The surface we are looking at belongs to the ribonuclease VapC. It is built mostly from helices and loops, with a hydrophobic patch flanked by charged side chains. A 72-residue minibinder covers it. Every structure and binding outcome here is computed, and nothing has been measured.

The target: MIVIGTSALVIFLTHYGAAGSAVRKRVGETGTVYAPTLIDYEFQSALLEMQRSGKLTEKQVAKAMADFTALPLDKHDTLALWERVRTLHANLSAYDAQYVALAESLGVPLITCDGRIKRSGAAKCDIEVFGSN

The starting binder: MEKELKVKYKNEEDKSIVRLALFIIRILPNSPGSLEEARFFLKRFERTNLAEEYPEVLEAFKEVVKEKEEKQ

The predicted pose of the binder on its target:
């Protein structure tokens, strides 16, 4: 069981190279994929920015959204984790803190492409970092 | 249109694992996944107790691998 971050979800669904393959294999090893409900907004934002910058075509964005809506994510509201989010915000953005706090509360790793989350040392859960950097 | 495989779940504990397997099967034929990736998922599923309980899912993984081998 894992929590998936937005950056890892983007390459899971859209990246054809080794980084995408590694994330897909890691996700396929788990039984349940968790995320905070925030991921709905961040994923859309990420895809629209990739389209605007020319990294994805309109057709690729449409496919990624269809795949995202079919992905069996177990989504959790994180407002109840506010006190932990507040503490994590000393070292992490409030958005990143949502994912870390959820992973801590569930006792599972966070899968991300953002190495800064791991390097912060703030998390009490395992952080598994994927991607070209 | 994509071919959607439907299964009858044996219990609630299997549901999240089998749903994720079906999602992988759905995206592999038309996704960035490689033949090596498809073989990885088949091999992993074959080694679980679920391969015996959900033979239709196992056969779907085998079909994805066969399709990619034919395109190689």
């Amino acid at each position: 069981m894992i929590v998936i971050g937005t950056s890892a979800l983007v390459i899971f669904l859209t990246h054809y190279g080794a980084a995408g393959s590694a994330v897909r294999k890691r996700v396929g090893e788990t039984g349940t994929v968790y995320a905070p409900t925030l991921i709905d907004y961040e994923f859309q934002s990420a895809l629209l920015e990739m389209q605007r910058s020319g990294k994805l075509t309109e057709k690729q964005v449409a496919k990624a959204m269809a795949d995202f809506t079919a992905l069996p994510l177990d989504k959790h509201d994180t407002l109840a984790l506010w006190e932990r989010v507040r503490t994590l915000h000393a070292n992490l953005s409030a958005y990143d803190a949502q994912y870390v706090a959820l992973a801590e509360s569930l006792g599972v790793p966070l899968i991300t492409c953002d190495g800064r989350i791991k390097r912060s040392g703030a998390a009490k859960c395992d952080i598994e970092v994927f991607g070209s950097n | 249109m994509e071919k959607e495989l439907k299964v009858k779940y044996k219990n609630e504990e299997d549901k999240s694992i089998v749903r994720l397997a079906l999602f992988i099967i759905r995206i592999l034929p038309n996704s960035p996944g490689s033949l090596e990736e498809a073989r990885f998922f088949l091999k992993r599923f074959e080694r679980t107790n679920l391969a015996e309980e959900y033979p239709e899912v196992l056969e779907a993984f085998k079909e994805v691998v066969k399709e990619k081998e034919e395109k190689q």

From the binder's first helix, Leu20, Phe23 and Ile24 meet the hydrophobic patch, while Arg26 pairs with target Asp67. From its second helix, Glu36, Glu37, Phe40, Phe41 and Arg44 face the target stretch from Ser21 to Glu29. Each trial makes swaps in the binder, working from the best design so far.

## Trial 1: Positions 19 and 40

We begin with Arg19Phe and Phe40Asp, which bring a large predicted loss. Originally, binder Arg19 rests on target Pro72, and binder Phe40 lies against target Lys25 and Glu29. The variant cannot be placed reliably, so we have no new contacts to read. An aspartate might repel Glu29, but either swap could be responsible. We keep the starting design.

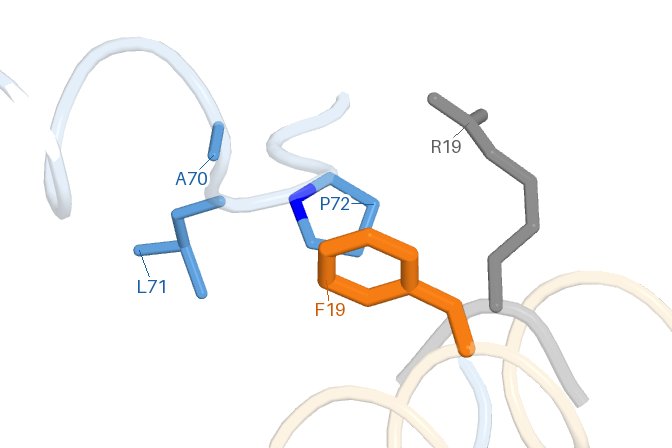
Arg19Phe, laid onto the earlier pose near target Ala70, Leu71 and Pro72, with the old side chain gray, the new orange and target residues blue. Here and below, any dashes link polar atoms that lie close in one sampled model; some don't hold up in repeat predictions, and the text doesn't count them.

## Trial 2: Position 40

With Phe40Trp alone, the modelled interaction gets stronger. Tryptophan covers the same target residues, Lys25 and Glu29, although binder Phe41 loses touch with that lysine. The broader ring probably fits better over the carbon stems of these charged side chains. We carry Trp40 forward.

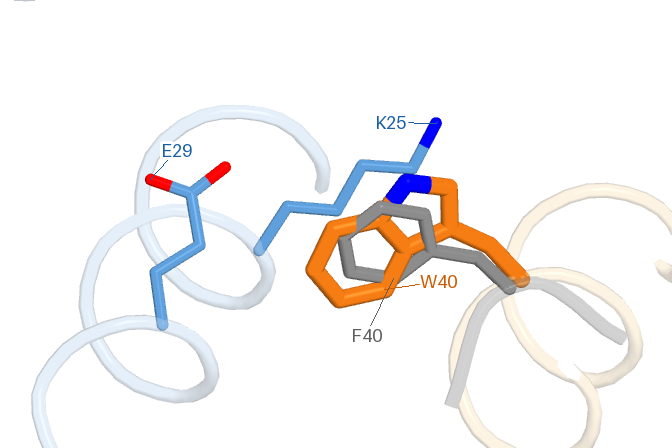
Phe40Trp beside target Lys25 and Glu29.

## Trial 3: Position 37

Glu37Arg makes the modelled interaction far weaker. The binder's glutamate nestles against target Ser21 and Arg24, with a hydrogen bond to the serine and a salt bridge to the arginine. After the swap, no dependable arrangement emerges. Putting a positive charge opposite another is the likely problem, and Glu37 stays.

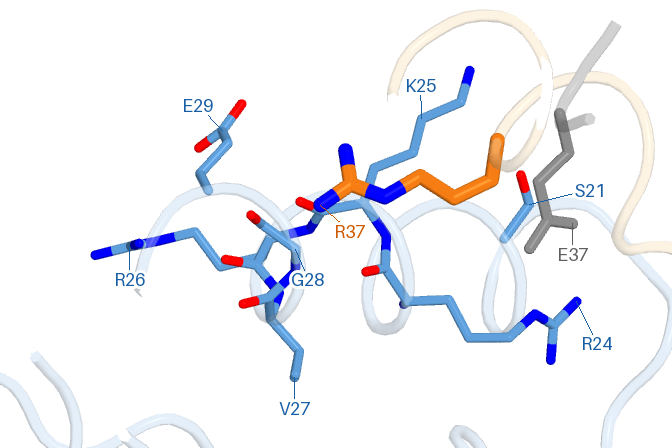
Glu37Arg, overlaid on the earlier pose, with target residues including Ser21, Arg24 and Lys25.

## Trial 4: Position 40

Trp40Tyr leaves the prediction about the same. Tyrosine still leans on target Lys25 and now hydrogen-bonds to target Glu29. Binder Phe41 regains its contact with that lysine, while binder Arg44 loses its hydrogen bond to the glutamate's backbone. These changes may cancel out, and we retain tryptophan.

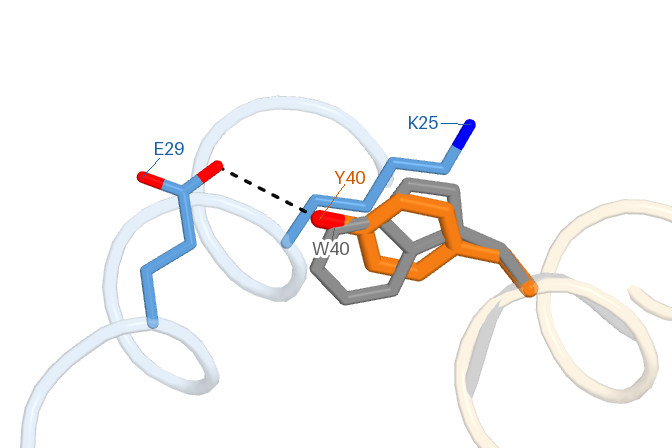
Trp40Tyr with target Lys25 and Glu29.

## Trial 5: Positions 37 and 41

Next come Glu37Trp and Phe41Asp, and the predicted loss is large. Both original residues touch target Arg24, but the variant's placement is too uncertain to interpret. Removing the salt bridge may hurt, as may exchanging a ring for a short acid. Neither swap is kept.

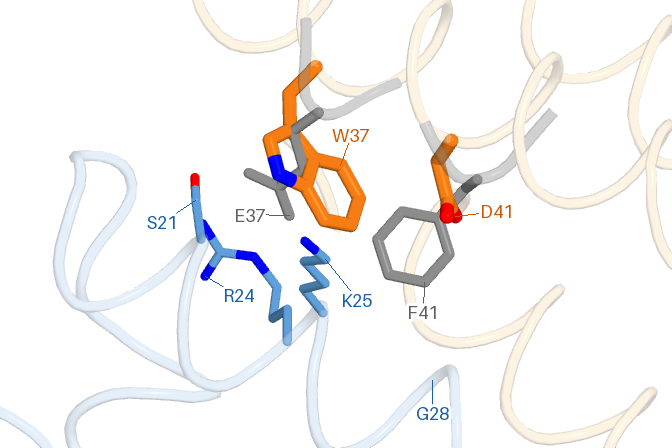
Glu37Trp and Phe41Asp near target Ser21, Arg24, Lys25 and Gly28.

## Trial 6: Positions 16 and 20

Ser16Ala with Leu20Met gives a predicted gain. Alanine replaces serine's hydrogen bond to target Thr32 with simple packing. Methionine keeps leucine's contacts with target Val27 and Val33, gives up Thr30, and reaches Leu71 and Pro72. Its flexible chain plausibly follows this hydrophobic surface better, though we cannot divide the credit. Both swaps go forward.

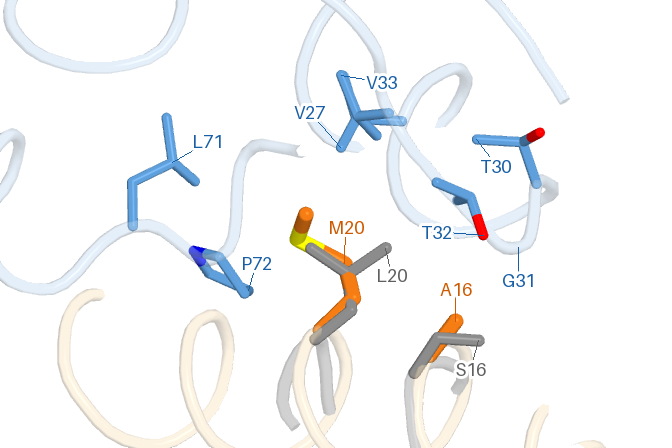
Leu20Met and Ser16Ala among target residues including Val27, Thr32, Val33, Leu71 and Pro72.

## Trial 7: Positions 24, 36 and 44

Combining Ile24Leu, Glu36Asp and Arg44Ala weakens the modelled interaction. Leucine touches target Phe12, as isoleucine does. But the shorter aspartate drops the salt bridge to target Lys25, and alanine loses arginine's packing and backbone hydrogen bond with target Glu29. Binder Arg26 also leaves target Ala70. Lost reach in the second helix is a reasonable explanation, and we set this variant aside.

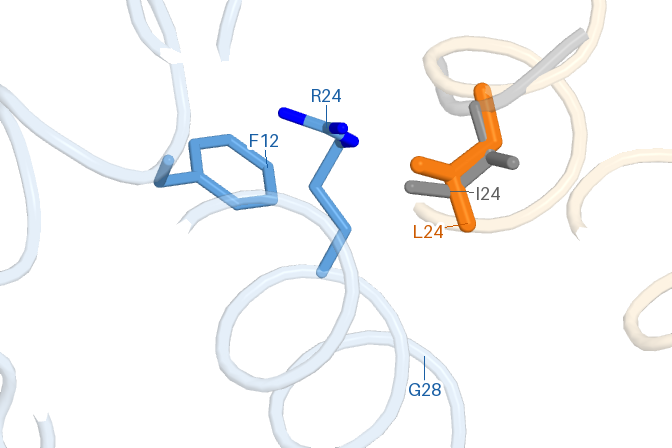
Ile24Leu near target Phe12, Arg24 and Gly28.

## Trial 8: Positions 37 and 41

With Glu37Gln and Phe41Tyr, the modelled interaction becomes much weaker. Glutamine has glutamate's shape without its charge, and only grazes target Ser21 and Arg24. Tyrosine trades phenylalanine's packing on that arginine for a hydrogen bond to its backbone and contact with target Gly28. Binder Leu28 reaches target Leu13, but binder Arg26 and Glu36 lose their salt bridges. The charge at position 37 again looks important, although tyrosine may share the blame. We discard both.

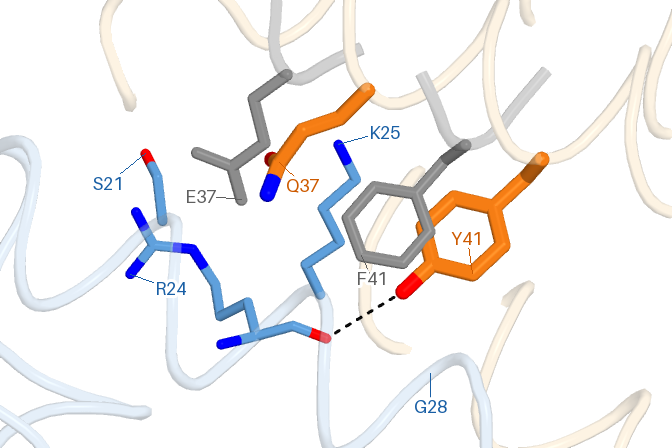
Glu37Gln and Phe41Tyr with target Ser21, Arg24, Lys25 and Gly28.

## Trial 9: Positions 16 and 40

Ala16Pro plus Trp40Tyr is essentially a tie in the prediction. Proline keeps alanine's contact with target Thr32 and adds Gly31. Tyrosine again lies on target Lys25 and replaces packing on Glu29 with a hydrogen bond. Either ring appears acceptable here, and the best design so far stands.

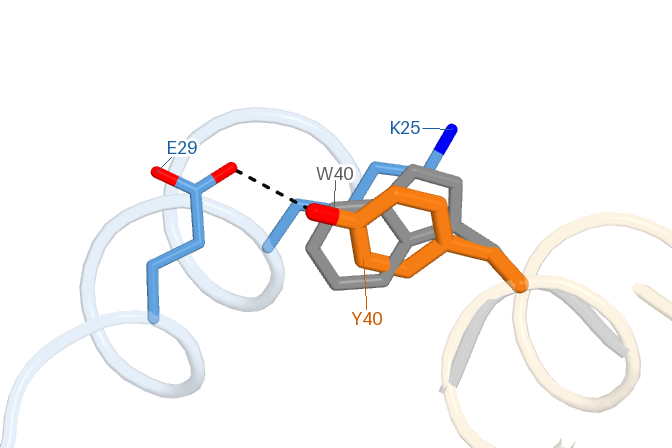
Trp40Tyr alongside target Lys25 and Glu29.

## Trial 10: Position 20

Met20Phe produces a predicted loss. The ring keeps target Val27 and picks up Phe12 and Gly28, but abandons Val33, Leu71 and Pro72. Binder Ala16 and Ile24 lose their contacts with target Thr32 and Phe12, though binder Arg44 gains a hydrogen bond to the target backbone at Gly28. Both side chains are hydrophobic, so shape is probably the difference. Methionine remains.

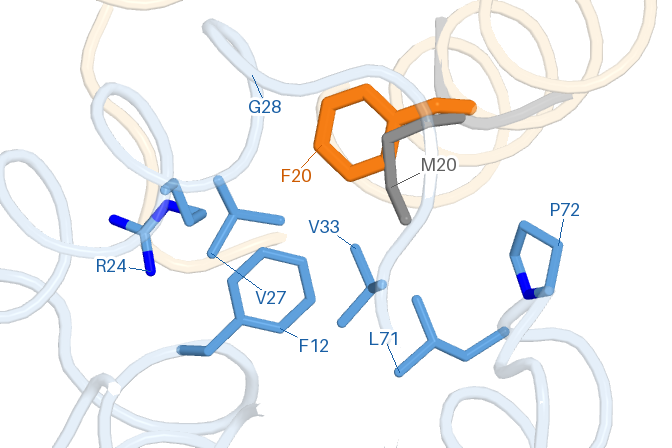
Met20Phe amid target residues including Phe12, Val27, Val33, Leu71 and Pro72.

## Trial 11: Positions 24 and 33

Pair Ile24Leu with Gly33Thr, and the modelled interaction strengthens. Where isoleucine touches only target Phe12, leucine now also meets target Arg24 and Val27. Threonine, in a binder loop, just brushes target Tyr16, as glycine does. Binder Leu28 gains contacts with target Tyr16 and Arg24, and the backbone of binder Ile27 hydrogen-bonds to target Lys63. Meanwhile, binder Ala16 and Arg26 lose contacts, including the salt bridge to target Asp67.

Leucine's wider packing may help, but it does not appear in trial 7, so the accompanying swaps seem to matter. We adopt both changes.

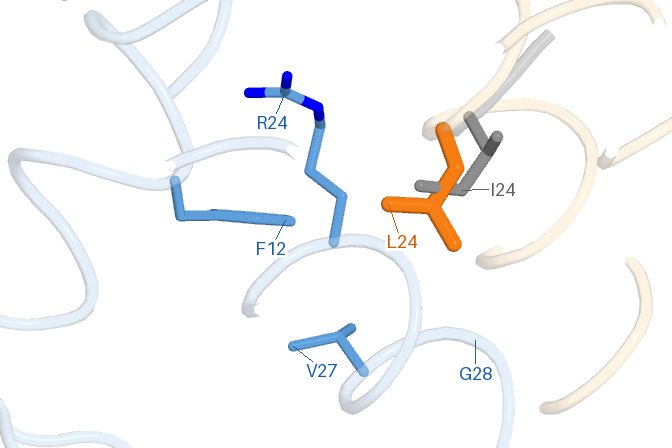
Ile24Leu with target Phe12, Arg24, Val27 and Gly28.

## Trial 12: Positions 29, 41 and 70

Pro29Ala, Phe41His and Glu70Ala together yield a predicted gain. Binder Ala29 gives up proline's contact with target Tyr16, histidine sits against target Arg24 and Lys25 just as phenylalanine does, and binder position 70 makes no lasting contact either way.

Elsewhere, binder Ser31 now touches target Tyr16 and hydrogen-bonds to target Lys63, while binder Arg26 recovers its salt bridge. The recently gained contacts of binder Ile27 and Leu28 disappear. Removing proline may let the end of the first helix settle differently, but no swap is isolated here. All three go forward.

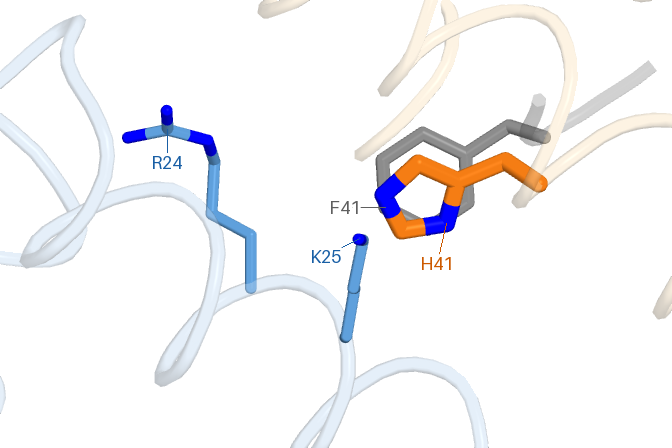
Phe41His beside target Arg24 and Lys25.

## Trial 13: Positions 41 and 52

His41Phe and Glu52Lys make little difference to the prediction. Either ring lies against target Arg24 and Lys25, and binder position 52, in the third helix, has no stable target partner. Binder Glu37 loses its packing on target Arg24 without an evident cost. Neither swap is adopted.

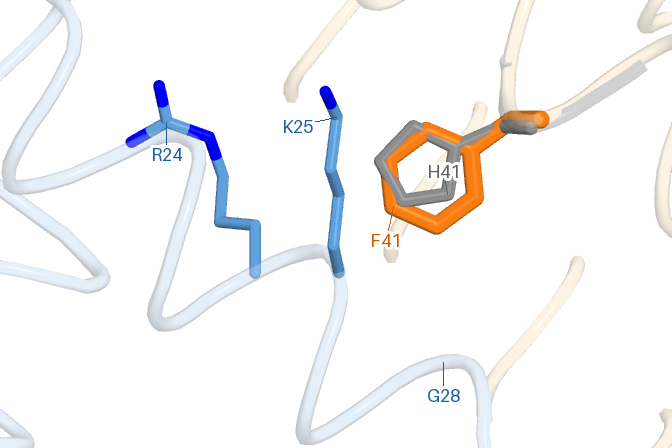
His41Phe near target Arg24, Lys25 and Gly28.

## Trial 14: Positions 10, 41 and 71

After Lys10Asn, His41Phe and Lys71Gln, the modelled interaction holds steady. Binder positions 10 and 71, in a loop and the fourth helix, do not engage the target before or after. Phenylalanine reproduces histidine's contacts, so a level result makes sense. We keep the best design so far.

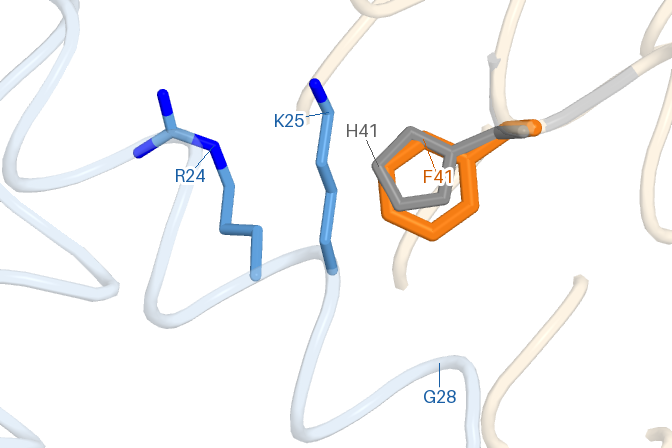
His41Phe with target Arg24, Lys25 and Gly28.

## Trial 15: Positions 23, 31 and 44

Phe23Asp, Ser31Ala and Arg44Lys lead to a predicted loss. Phenylalanine spans target Phe12, Leu13, Asp67, Ala70, Leu71 and Pro72, whereas aspartate retains only Leu71. Alanine still touches target Tyr16 but lacks serine's hydroxyl for bonding to Lys63, and lysine preserves arginine's contact with target Glu29. Binder Ile27 shifts from target Asp67 to Phe12. Putting a small acid on the hydrophobic patch is probably the main cost, though the other swaps may contribute. None is kept.

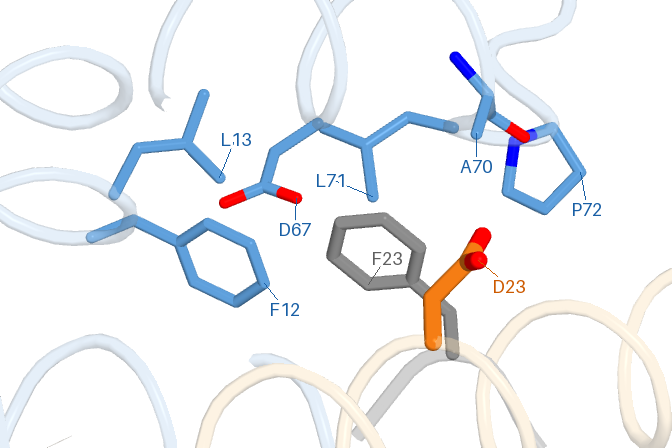
Phe23Asp among target Phe12, Leu13, Asp67, Ala70, Leu71 and Pro72.

## Trial 16: Positions 12 and 41

Glu12Ala with His41Phe gives no clear predicted change. Binder position 12, early in the first helix, makes no persistent target contact with either side chain, and the ring at 41 again meets target Arg24 and Lys25. These repeated ties suggest that histidine is not the source of the gain in trial 12. We take neither swap.

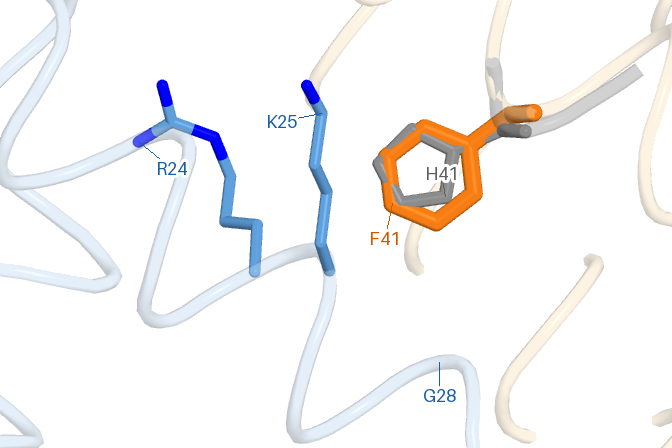
His41Phe alongside target Arg24, Lys25 and Gly28.

## What this surface asks of a binder

The overall best design comes from trial 12, and its modelled interaction is far stronger than at the start, with a confidently predicted interface. It carries Ser16Ala, Leu20Met, Ile24Leu, Pro29Ala, Gly33Thr, Phe40Trp, Phe41His and Glu70Ala.

Its sequence: MEKELKVKYKNEEDKAIVRMALFLIRILANSPTSLEEARWHLKRFERTNLAEEYPEVLEAFKEVVKEKEAKQ

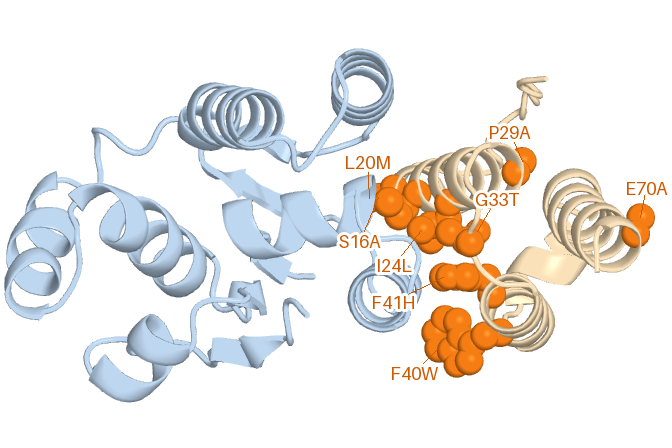
The final complex, with the target pale blue, the binder pale orange and side chains that differ from the start as orange spheres.

On the binder's first helix, the predictions favor hydrophobic side chains over target Phe12, Val27, Leu71 and Pro72: flexible methionine at 20, phenylalanine at 23 and an aliphatic residue such as leucine at 24. At the rim, binder Arg26 and Ser31 supply polar partners for target Asp67 and Lys63, though neither is tested alone.

On the second helix, they favor glutamate at 37, facing target Ser21 and Arg24. Every variant that replaces it shows a large predicted loss. Binder position 40 does best with tryptophan or tyrosine across target Lys25 and Glu29, while 41 accepts histidine or phenylalanine.

The clearest things to avoid are arginine at binder position 37 and phenylalanine at 20. With less certainty, because those swaps come in groups, the predictions also argue against shortening the side chains at 36 and 44 to aspartate and alanine, and against replacing the rings at 23, 40 or 41 with an acid.